# Mutating a minibinder against peptide deformylase

The target is peptide deformylase from unclassified Candidatus Omnitrophota.

Target sequence: MILPIRHVPDAILKTPTRPITTVTPEIHQLARDMIHTMHAAAGVGLAANQVGQPWQLFVASPDGQPGRELVLLNPVIVRRRGRLRLEEGCLSIPGIAAVVTRAAEVEVRAVTLEGKECALEGQELLARIFQHEIDHLNGLLFVDRLSWWNRQRALRAYRRQRKTLAQVSLPQ

Starting binder sequence: MEFEELTPEEEEELRREFRRRMERLRREYERKYEEVRERTGGSEEALIRLGIEFFKAQFDEFKDNPNLYRIYLKHMFRRKF

Predicted structure:
Amino acid sequence: MILPIRHVPDAILKTPTRPITTVTPEIHQLARDMIHTMHAAAGVGLAANQVGQPWQLFVASPDGQPGRELVLLNPVIVRRRGRLRLEEGCLSIPGIAAVVTRAAEVEVRAVTLEGKECALEGQELLARIFQHEIDHLNGLLFVDRLSWWNRQRALRAYRRQRKTLAQVSLPQ
Amino acid sequence: MEFEELTPEEEEELRREFRRRMERLRREYERKYEEVRERTGGSEEALIRLGIEFFKAQFDEFKDNPNLYRIYLKHMFRRKF
Repeated sequence: MILPIRHVPDAILKTPTRPITTVTPEIHQLARDMIHTMHAAAGVGLAANQVGQPWQLFVASPDGQPGRELVLLNPVIVRRRGRLRLEEGCLSIPGIAAVVTRAAEVEVRAVTLEGKECALEGQELLARIFQHEIDHLNGLLFVDRLSWWNRQRALRAYRRQRKTLAQVSLPQ
Repeated sequence: MEFEELTPEEEEELRREFRRRMERLRREYERKYEEVRERTGGSEEALIRLGIEFFKAQFDEFKDNPNLYRIYLKHMFRRKF
């Protein structure tokens, strides 16, 4: 099933998610729906709160193709190294992109859908995906990583874009 | 300072080269995926680690060629929007 993607300023995007203590059939179904939703939106990552779910779970697609998605539960960054500046966009802030500094390498602890603990190292763009999605699960958006001025510029542009779309959609 | 753009012909040749390299990597990792699946009985952890290896291989393939690296980044960026 394709789930509705929540957009700023939806409050769930600013709400830290809850740990998953049991990997239930419902969690398996959520992961499948999120994978389908991510691909339908042409994304490379998606966090559960972006689809209105309060659980600490994200999915990622390393090559953008179906069949080899990552599903990580309760992910925590335990180590960061280096620095890399690249442009980011977000499915929950459509039409907006900005350069964000992230760690160039991260080590993540997580739980798999099989319920097993794992530790994974991500580098470069994958490290960026991990950090971006884990930020979502902590109630943070990529614009929260920008300088004050760049954040205000990005949000002003986004609000202008939304105002234009709302005017086209108004009855009256 | 503006960056100068490639000609349409140069851009198309780079896109063809990008597609050739990506297709080669996909085929290589499809074979590795099948091998890992058979060897491990479909272990989720093993398949996750292979996915991470594939993503790293994509970066390594393009990182040292600035023009191909820009095309690779555009490919990844477009997927996020």

All structures and binding changes here are computed predictions, not measurements.

## Trial 1: phenylalanine 81 to isoleucine

Q: Does mutating the binder's phenylalanine 81 to isoleucine reduce predicted binding?

A: No, it increases it. The starting binder cannot be placed reliably on the target. Now its terminal residue, Ile81, nestles among target Val44, Glu88, Arg128, Ile129 and His132, with its backbone hydrogen-bonded to His132. A compact, branched hydrophobic group probably fits here better than a ring. This variant becomes the reference, on which trials build until another surpasses it.

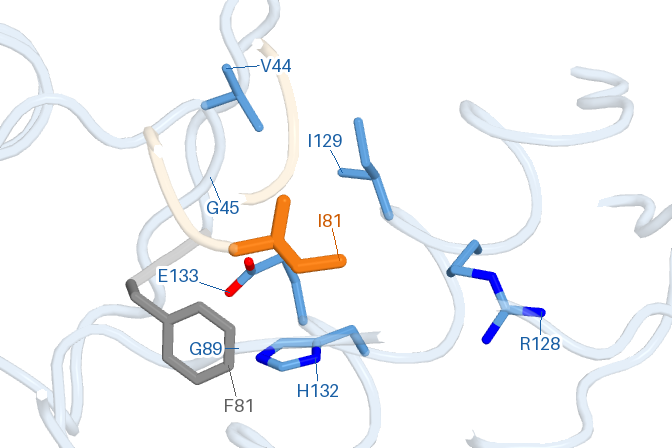
Phenylalanine 81 to isoleucine near target Val44, Ile129 and His132, with the old binder overlaid on the new pose (old side chain gray, new orange, target residues blue). Throughout, dashed lines are the polar contacts of just the one model drawn; the text counts only contacts that most of the models share.

## Trial 2: tyrosine 33 to phenylalanine

Q: Is tyrosine 33 to phenylalanine better, worse or a tie for predicted binding?

A: Worse. Either ring, on the binder's first helix, rests against target Arg68. Elsewhere, binder Arg26 loses its salt bridge to target Asp63, and binder Arg37 approaches the similarly charged Arg68. These shifts may outweigh new contacts from binder Phe55 and Met76 to Asp63.

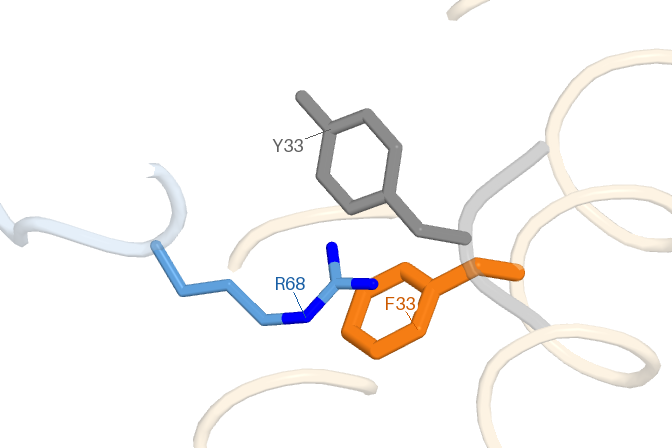
Tyrosine 33 to phenylalanine beside target Arg68.

## Trial 3: arginine 26 to valine

Q: Any binding penalty from arginine 26 to valine?

A: Yes, a predicted penalty. Arg26, in the binder's first helix, forms a salt bridge with target Asp63 and hydrogen bonds to the backbone of target Pro66 and Gly67. Valine only grazes Asp63, and binder Glu34 also loses its salt bridge to target Arg68. This target loop seems to prefer a polar partner.

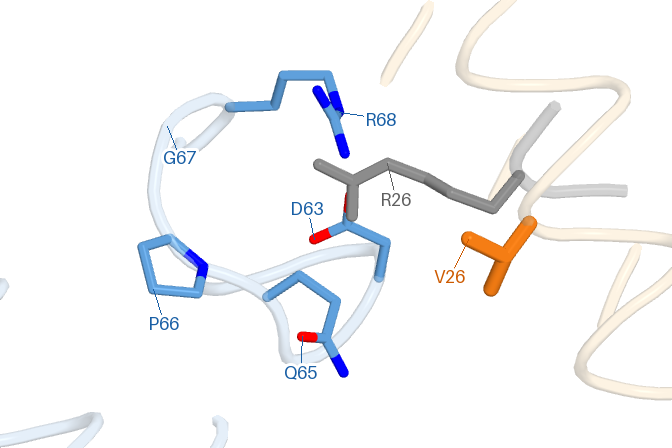
Arginine 26 to valine near target Asp63, Pro66 and Gly67.

## Trial 4: glutamate 44 to lysine

Q: Is binding lost with glutamate 44 to lysine?

A: Yes, predicted binding declines sharply. Glu44, in the binder's second helix, hydrogen-bonds to target Thr112 and lies against target Glu114. Replacing one of two neighboring negative charges with a positive one looks attractive, yet the variant has no dependable pose. Losing the hydrogen-bond acceptor may matter, though the contacts do not explain so large a drop.

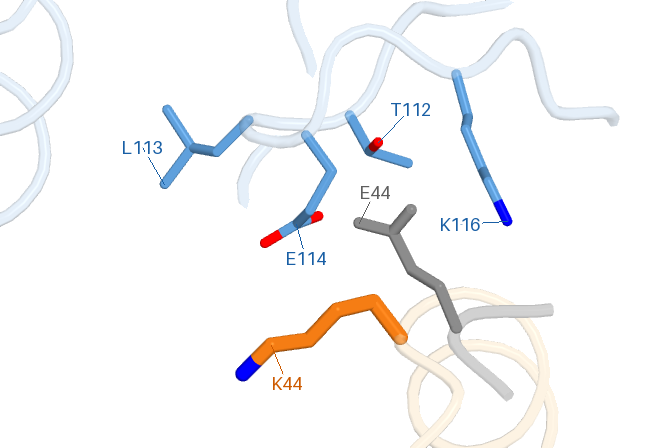
Glutamate 44 to lysine near target Thr112, Glu114 and Lys116.

## Trial 5: isoleucine 81 to methionine

Q: Does isoleucine 81 to methionine reduce binding to the target?

A: Yes, it reduces predicted binding. Binder Met81 still meets target Glu88, Ile129 and His132, and its backbone gains hydrogen bonds to target Gln50 and Gly89. However, it gives up packing against target Val44 and Arg128, suggesting that a flexible, unbranched chain fills this site less well.

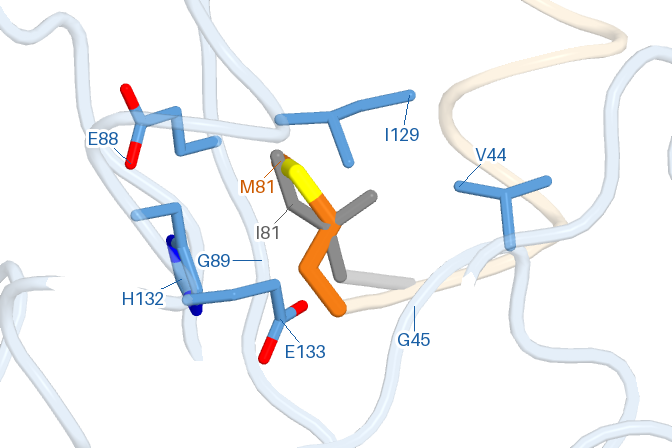
Isoleucine 81 to methionine near target Val44, Glu88 and His132.

## Trial 6: phenylalanine 59 to leucine, tyrosine 72 to phenylalanine, phenylalanine 77 to glutamate, isoleucine 81 to valine

Q: Which tag fits these four mutations together: better, worse or tie?

A: Worse, by a wide predicted margin. In the reference, binder Phe59 meets target Glu124, binder Tyr72 brushes target Leu125, and binder Phe77 lies against target Leu86, Glu87, Leu125 and Arg128. The variant cannot be positioned with confidence. Placing a charge beside leucines or shortening binder Ile81 could hurt, but no single cause is isolated.

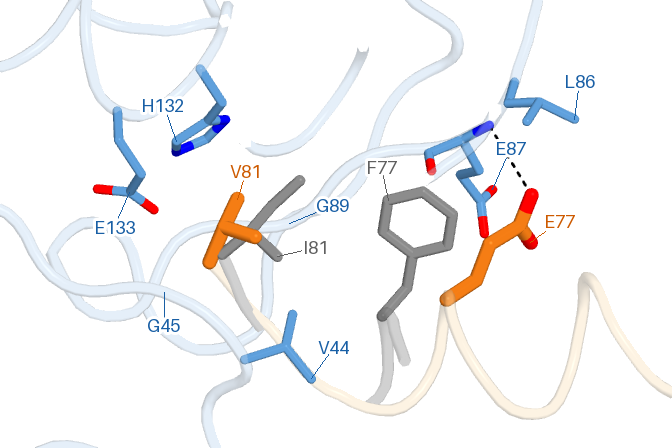
Isoleucine 81 to valine and phenylalanine 77 to glutamate near target Val44, Leu86, Glu87 and His132.

## Trial 7: arginine 26 to proline, glutamate 44 to threonine

Q: Any binding penalty from arginine 26 to proline with glutamate 44 to threonine?

A: Yes, a penalty is predicted. Binder Pro26 loses arginine's polar bonds and may strain its helix, while binder Glu30 and Glu34 lose salt bridges to target Arg68. Binder Thr44 stays against target Thr112 and Glu114. The contact losses center on the first helix, although either mutation could contribute.

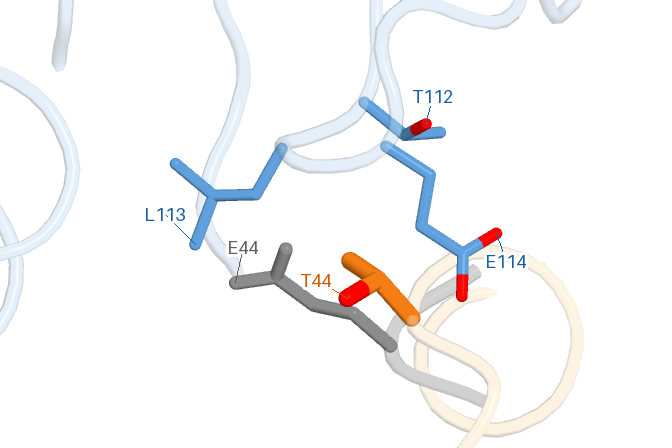
Glutamate 44 to threonine near target Thr112 and Glu114, with the old binder overlaid on the new pose.

## Trial 8: lysine 74 to arginine, lysine 80 to arginine

Q: Is binding lost with lysine 74 to arginine and lysine 80 to arginine?

A: No, the prediction is a gain. Both mutations keep a positive charge on the binder's third helix. Position 74 has no lasting target contact either way. Binder Lys80 lies along target Gly89, Cys90 and Leu91 and shares a backbone hydrogen bond with target Val44, whereas Arg80 only skims target Ala42, Gly43 and Leu91. These contacts leave the gain unexplained. Both arginines enter the reference.

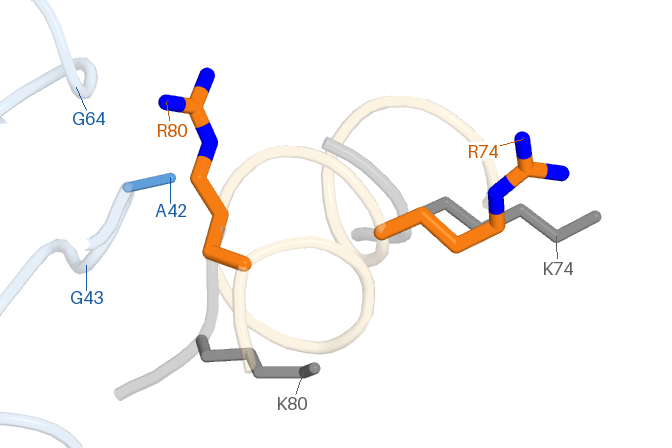
Lysine 80 to arginine and lysine 74 to arginine, shown with target Ala42, Gly43 and Gly64 and the old binder overlaid on the new pose.

## Trial 9: arginine 26 to leucine, glutamate 44 to tryptophan, phenylalanine 77 to histidine, arginine 80 to valine

Q: Does this combination reduce binding to the target?

A: Yes, it greatly reduces predicted binding. No reliable pose emerges. The binder loses the side chains that bond to target Asp63 and Thr112, puts a more polar ring where Phe77 meets target Leu125 and Arg128, and drops the charge at position 80. Their separate costs are unknown.

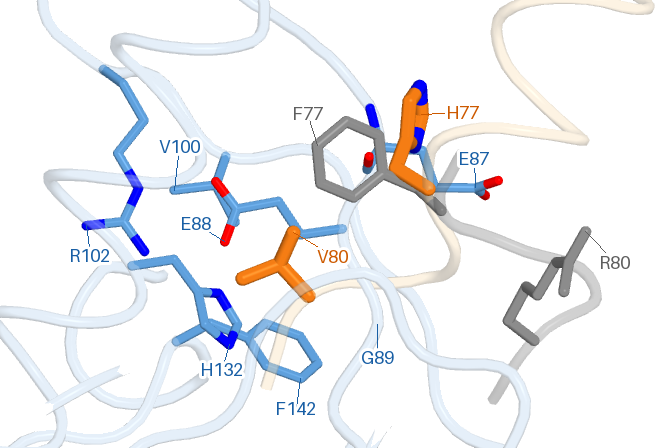
Arginine 80 to valine and phenylalanine 77 to histidine, shown with target Glu87, Glu88 and His132 and the variant overlaid on the earlier pose.

## Trial 10: phenylalanine 77 to leucine

Q: Better, worse or tie: how does phenylalanine 77 to leucine fare?

A: Better in predicted binding. Binder Phe77 presses against target Leu125 and Arg128, while leucine makes only light contact with target Glu87, Gly89 and Leu125. Added packing at this position is therefore an unlikely explanation; perhaps a smaller, still hydrophobic residue lets the third helix settle more comfortably. Leu77 joins the reference.

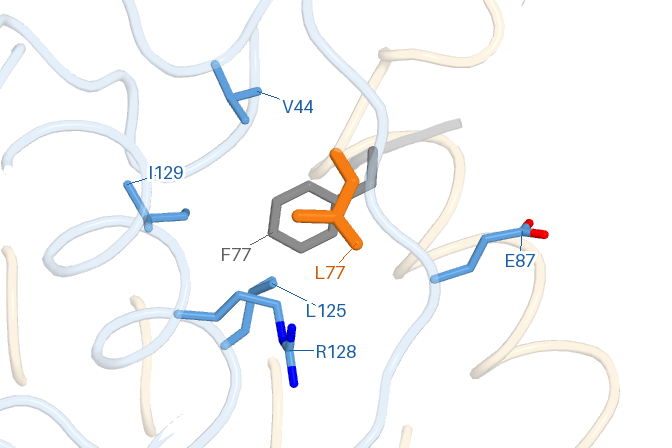
Phenylalanine 77 to leucine near target Glu87, Leu125 and Arg128.

## Trial 11: methionine 76 to glutamate

Q: Any binding penalty from methionine 76 to glutamate?

A: Yes, a large predicted one. Met76, on the binder's third helix, spans target Val44, Asp63 and Leu125. Glutamate retains only Leu125, and binder Arg26 loses its salt bridge to Asp63. A carboxylate is probably costly to bury between hydrophobic side chains and near another acid.

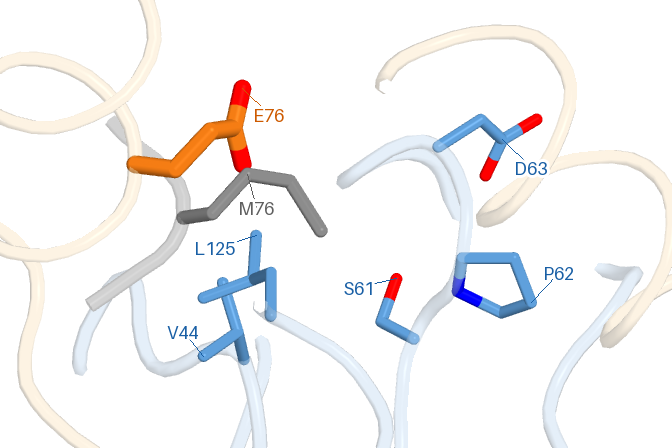
Methionine 76 to glutamate near target Val44, Asp63 and Leu125.

## Trial 12: arginine 79 to tyrosine

Q: Is binding lost with arginine 79 to tyrosine?

A: No, predicted binding is roughly preserved. Arg79, late in the binder's third helix, has no consistent target partner in this reference. Tyrosine reaches target Ala42, Gly43, Val44 and Gly64, yet the extra contact brings no clear benefit. The reference keeps Arg79.

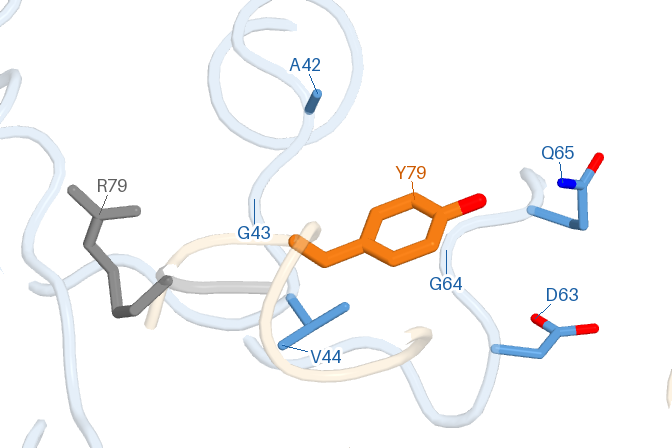
Arginine 79 to tyrosine near target Ala42, Gly43, Val44 and Gly64, with the old binder overlaid on the new pose.

## Trial 13: glutamate 45 to aspartate

Q: Does glutamate 45 to aspartate reduce binding to the target?

A: Yes, modelled binding falls steeply. Glu45, on the binder's second helix, rests on target Cys118, which the shorter aspartate hardly reaches. Binder Arg49 also loses its packing against target Leu120, though binder Phe55 gains target Leu70. With charge unchanged, shorter reach or aspartate's lower helix propensity may be responsible.

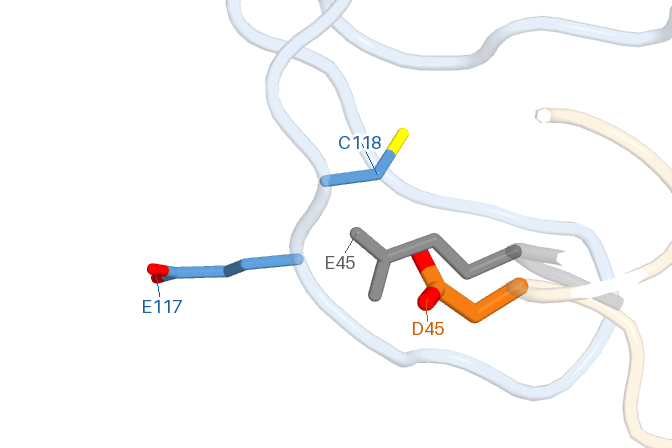
Glutamate 45 to aspartate near target Glu117 and Cys118.

## Trial 14: tyrosine 33 to tryptophan, glutamate 44 to isoleucine, glutamine 58 to valine, leucine 77 to valine

Q: Is this set of mutations better, worse or a tie?

A: Far worse in predicted binding. The binder's placement becomes uncertain. The mutations enlarge the ring beside target Arg68, remove the acid beside target Thr112, and eliminate binder Gln58's hydrogen bond to the backbone of target Pro62. They also put three beta-branched residues into helices, which generally accommodate them poorly. Any of these could contribute.

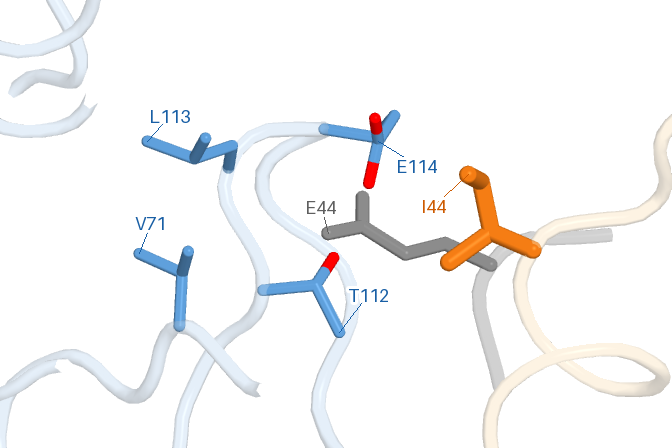
Glutamate 44 to isoleucine near target Thr112, Leu113 and Glu114.

## Trial 15: tyrosine 72 to phenylalanine

Q: Any binding penalty from tyrosine 72 to phenylalanine alone?

A: Yes, a severe predicted penalty. Tyr72, on the binder's third helix, leans on target Leu125, and removing its hydroxyl leaves no trustworthy pose. That group has no apparent hydrogen bond to the target, so the contacts do not explain its importance. The same mutation may have contributed in trial 6.

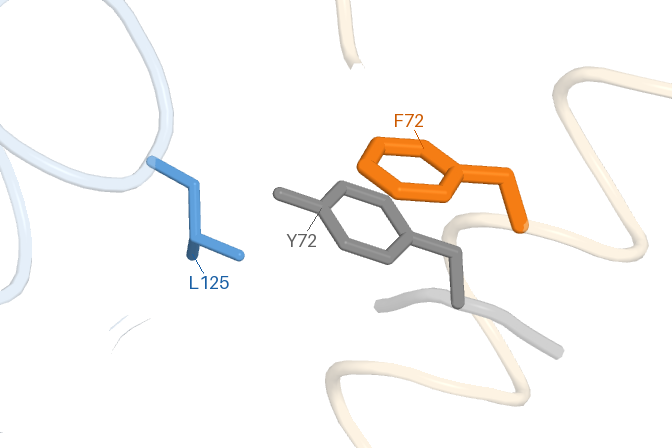
Tyrosine 72 to phenylalanine beside target Leu125.

## Trial 16: arginine 26 to serine, tyrosine 33 to phenylalanine, serine 43 to aspartate, isoleucine 52 to valine

Q: Is binding lost with these four mutations?

A: No, predicted binding is gained. Binder Ser26 replaces the salt bridge to target Asp63 with a hydrogen bond, and its backbone bonds to target Arg68. Binder Phe33 stays against Arg68, and binder Val52 preserves the second helix's contact with target Leu120 and Leu126. Asp43, in a binder loop, brings a like charge near target Glu114. Elsewhere, binder Arg37 gains a hydrogen bond to the backbone of target Gly67, and binder Phe55 meets target Leu70.

Serine may supply the polar link that valine cannot, but credit belongs to the set, which includes a mutation that is unfavorable alone in trial 2. All four enter the reference.

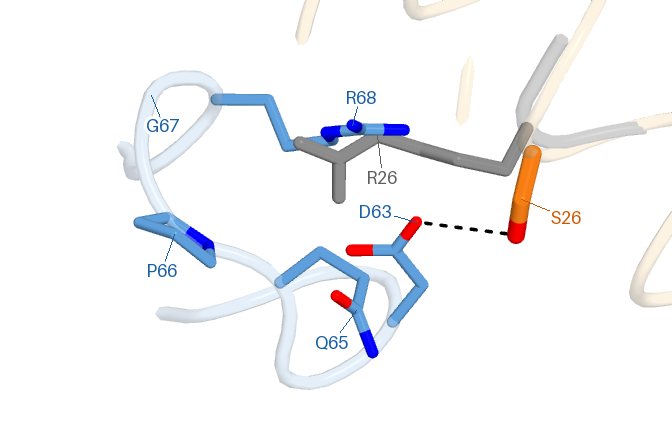
Arginine 26 to serine near target Asp63, Gly67 and Arg68.

## Trial 17: arginine 79 to valine

Q: Does arginine 79 to valine reduce binding to the target?

A: No, predicted binding holds about level. Binder Arg79 now hydrogen-bonds to the backbone of target Gly43 and contacts target Val44 and Asp63. Valine merely brushes target Leu91, but other shifts may compensate, including a new backbone hydrogen bond between binder Leu77 and target Gly89. The reference is unchanged.

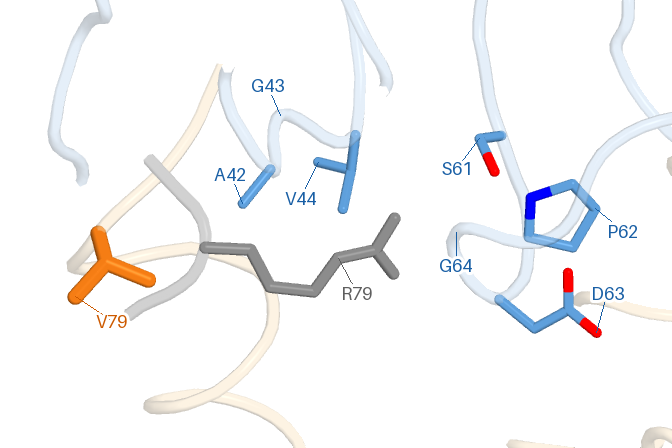
Arginine 79 to valine near target Gly43, Val44 and Asp63.

## Trial 18: arginine 79 to methionine

Q: Which tag fits arginine 79 to methionine: better, worse or tie?

A: A predicted tie. Binder Met79 lies against target Gly43 and Val44 and shares a backbone hydrogen bond with Gly43, while binder Phe55 loses target Leu70. Position 79 appears tolerant of varied chemistry. The reference again keeps arginine.

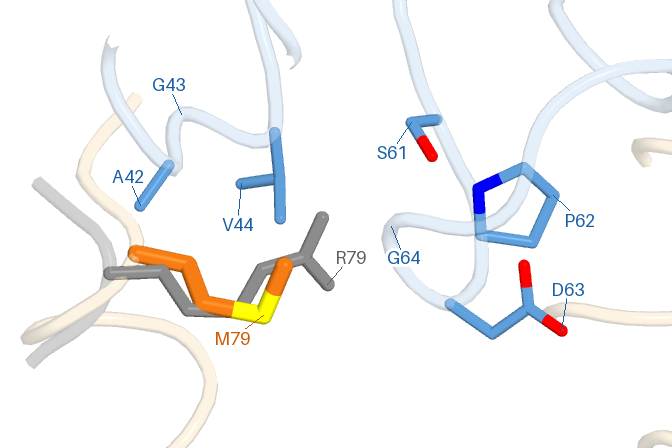
Arginine 79 to methionine near target Gly43, Val44 and Asp63.

## The final design

The best design comes from trial 16, with a confidently modelled interface and far better predicted binding than the start. Its mutated residues are Ser26, Phe33, Asp43, Val52, Arg74, Leu77, Arg80 and Ile81.

Final binder sequence: MEFEELTPEEEEELRREFRRRMERLSREYERKFEEVRERTGGDEEALIRLGVEFFKAQFDEFKDNPNLYRIYLRHMLRRRI

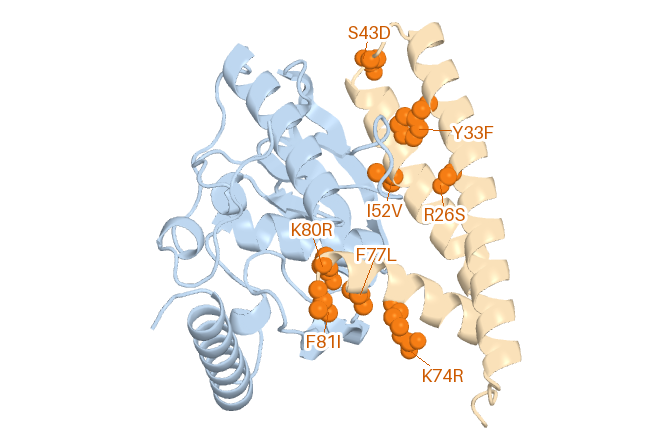
The final complex, with the target pale blue, the binder pale orange and side chains that differ from the start as orange spheres.

## What this target wants from a binder

The predictions favor a hydrophobic center. Binder Ile48, Val52 and Phe55 together cover target Leu70, Leu72, Leu120, Leu126 and Ile129, while binder Tyr72 and Met76 meet target Leu125. Leucine is preferred to phenylalanine at binder position 77, and isoleucine to phenylalanine or methionine at 81, although Ile81 is not among the final model's steady contacts.

Around that center, the predictions favor polar binder residues: a side chain at 26 that can hydrogen-bond to target Asp63, and glutamates at 44 and 45. Arginines at 74 and 80 help as a pair, and position 79 accepts every replacement tried.

The predictions argue against a nonpolar residue at binder position 26, lysine at 44, a shorter acid at 45, removal of the hydroxyl at 72 and a negative charge at 76.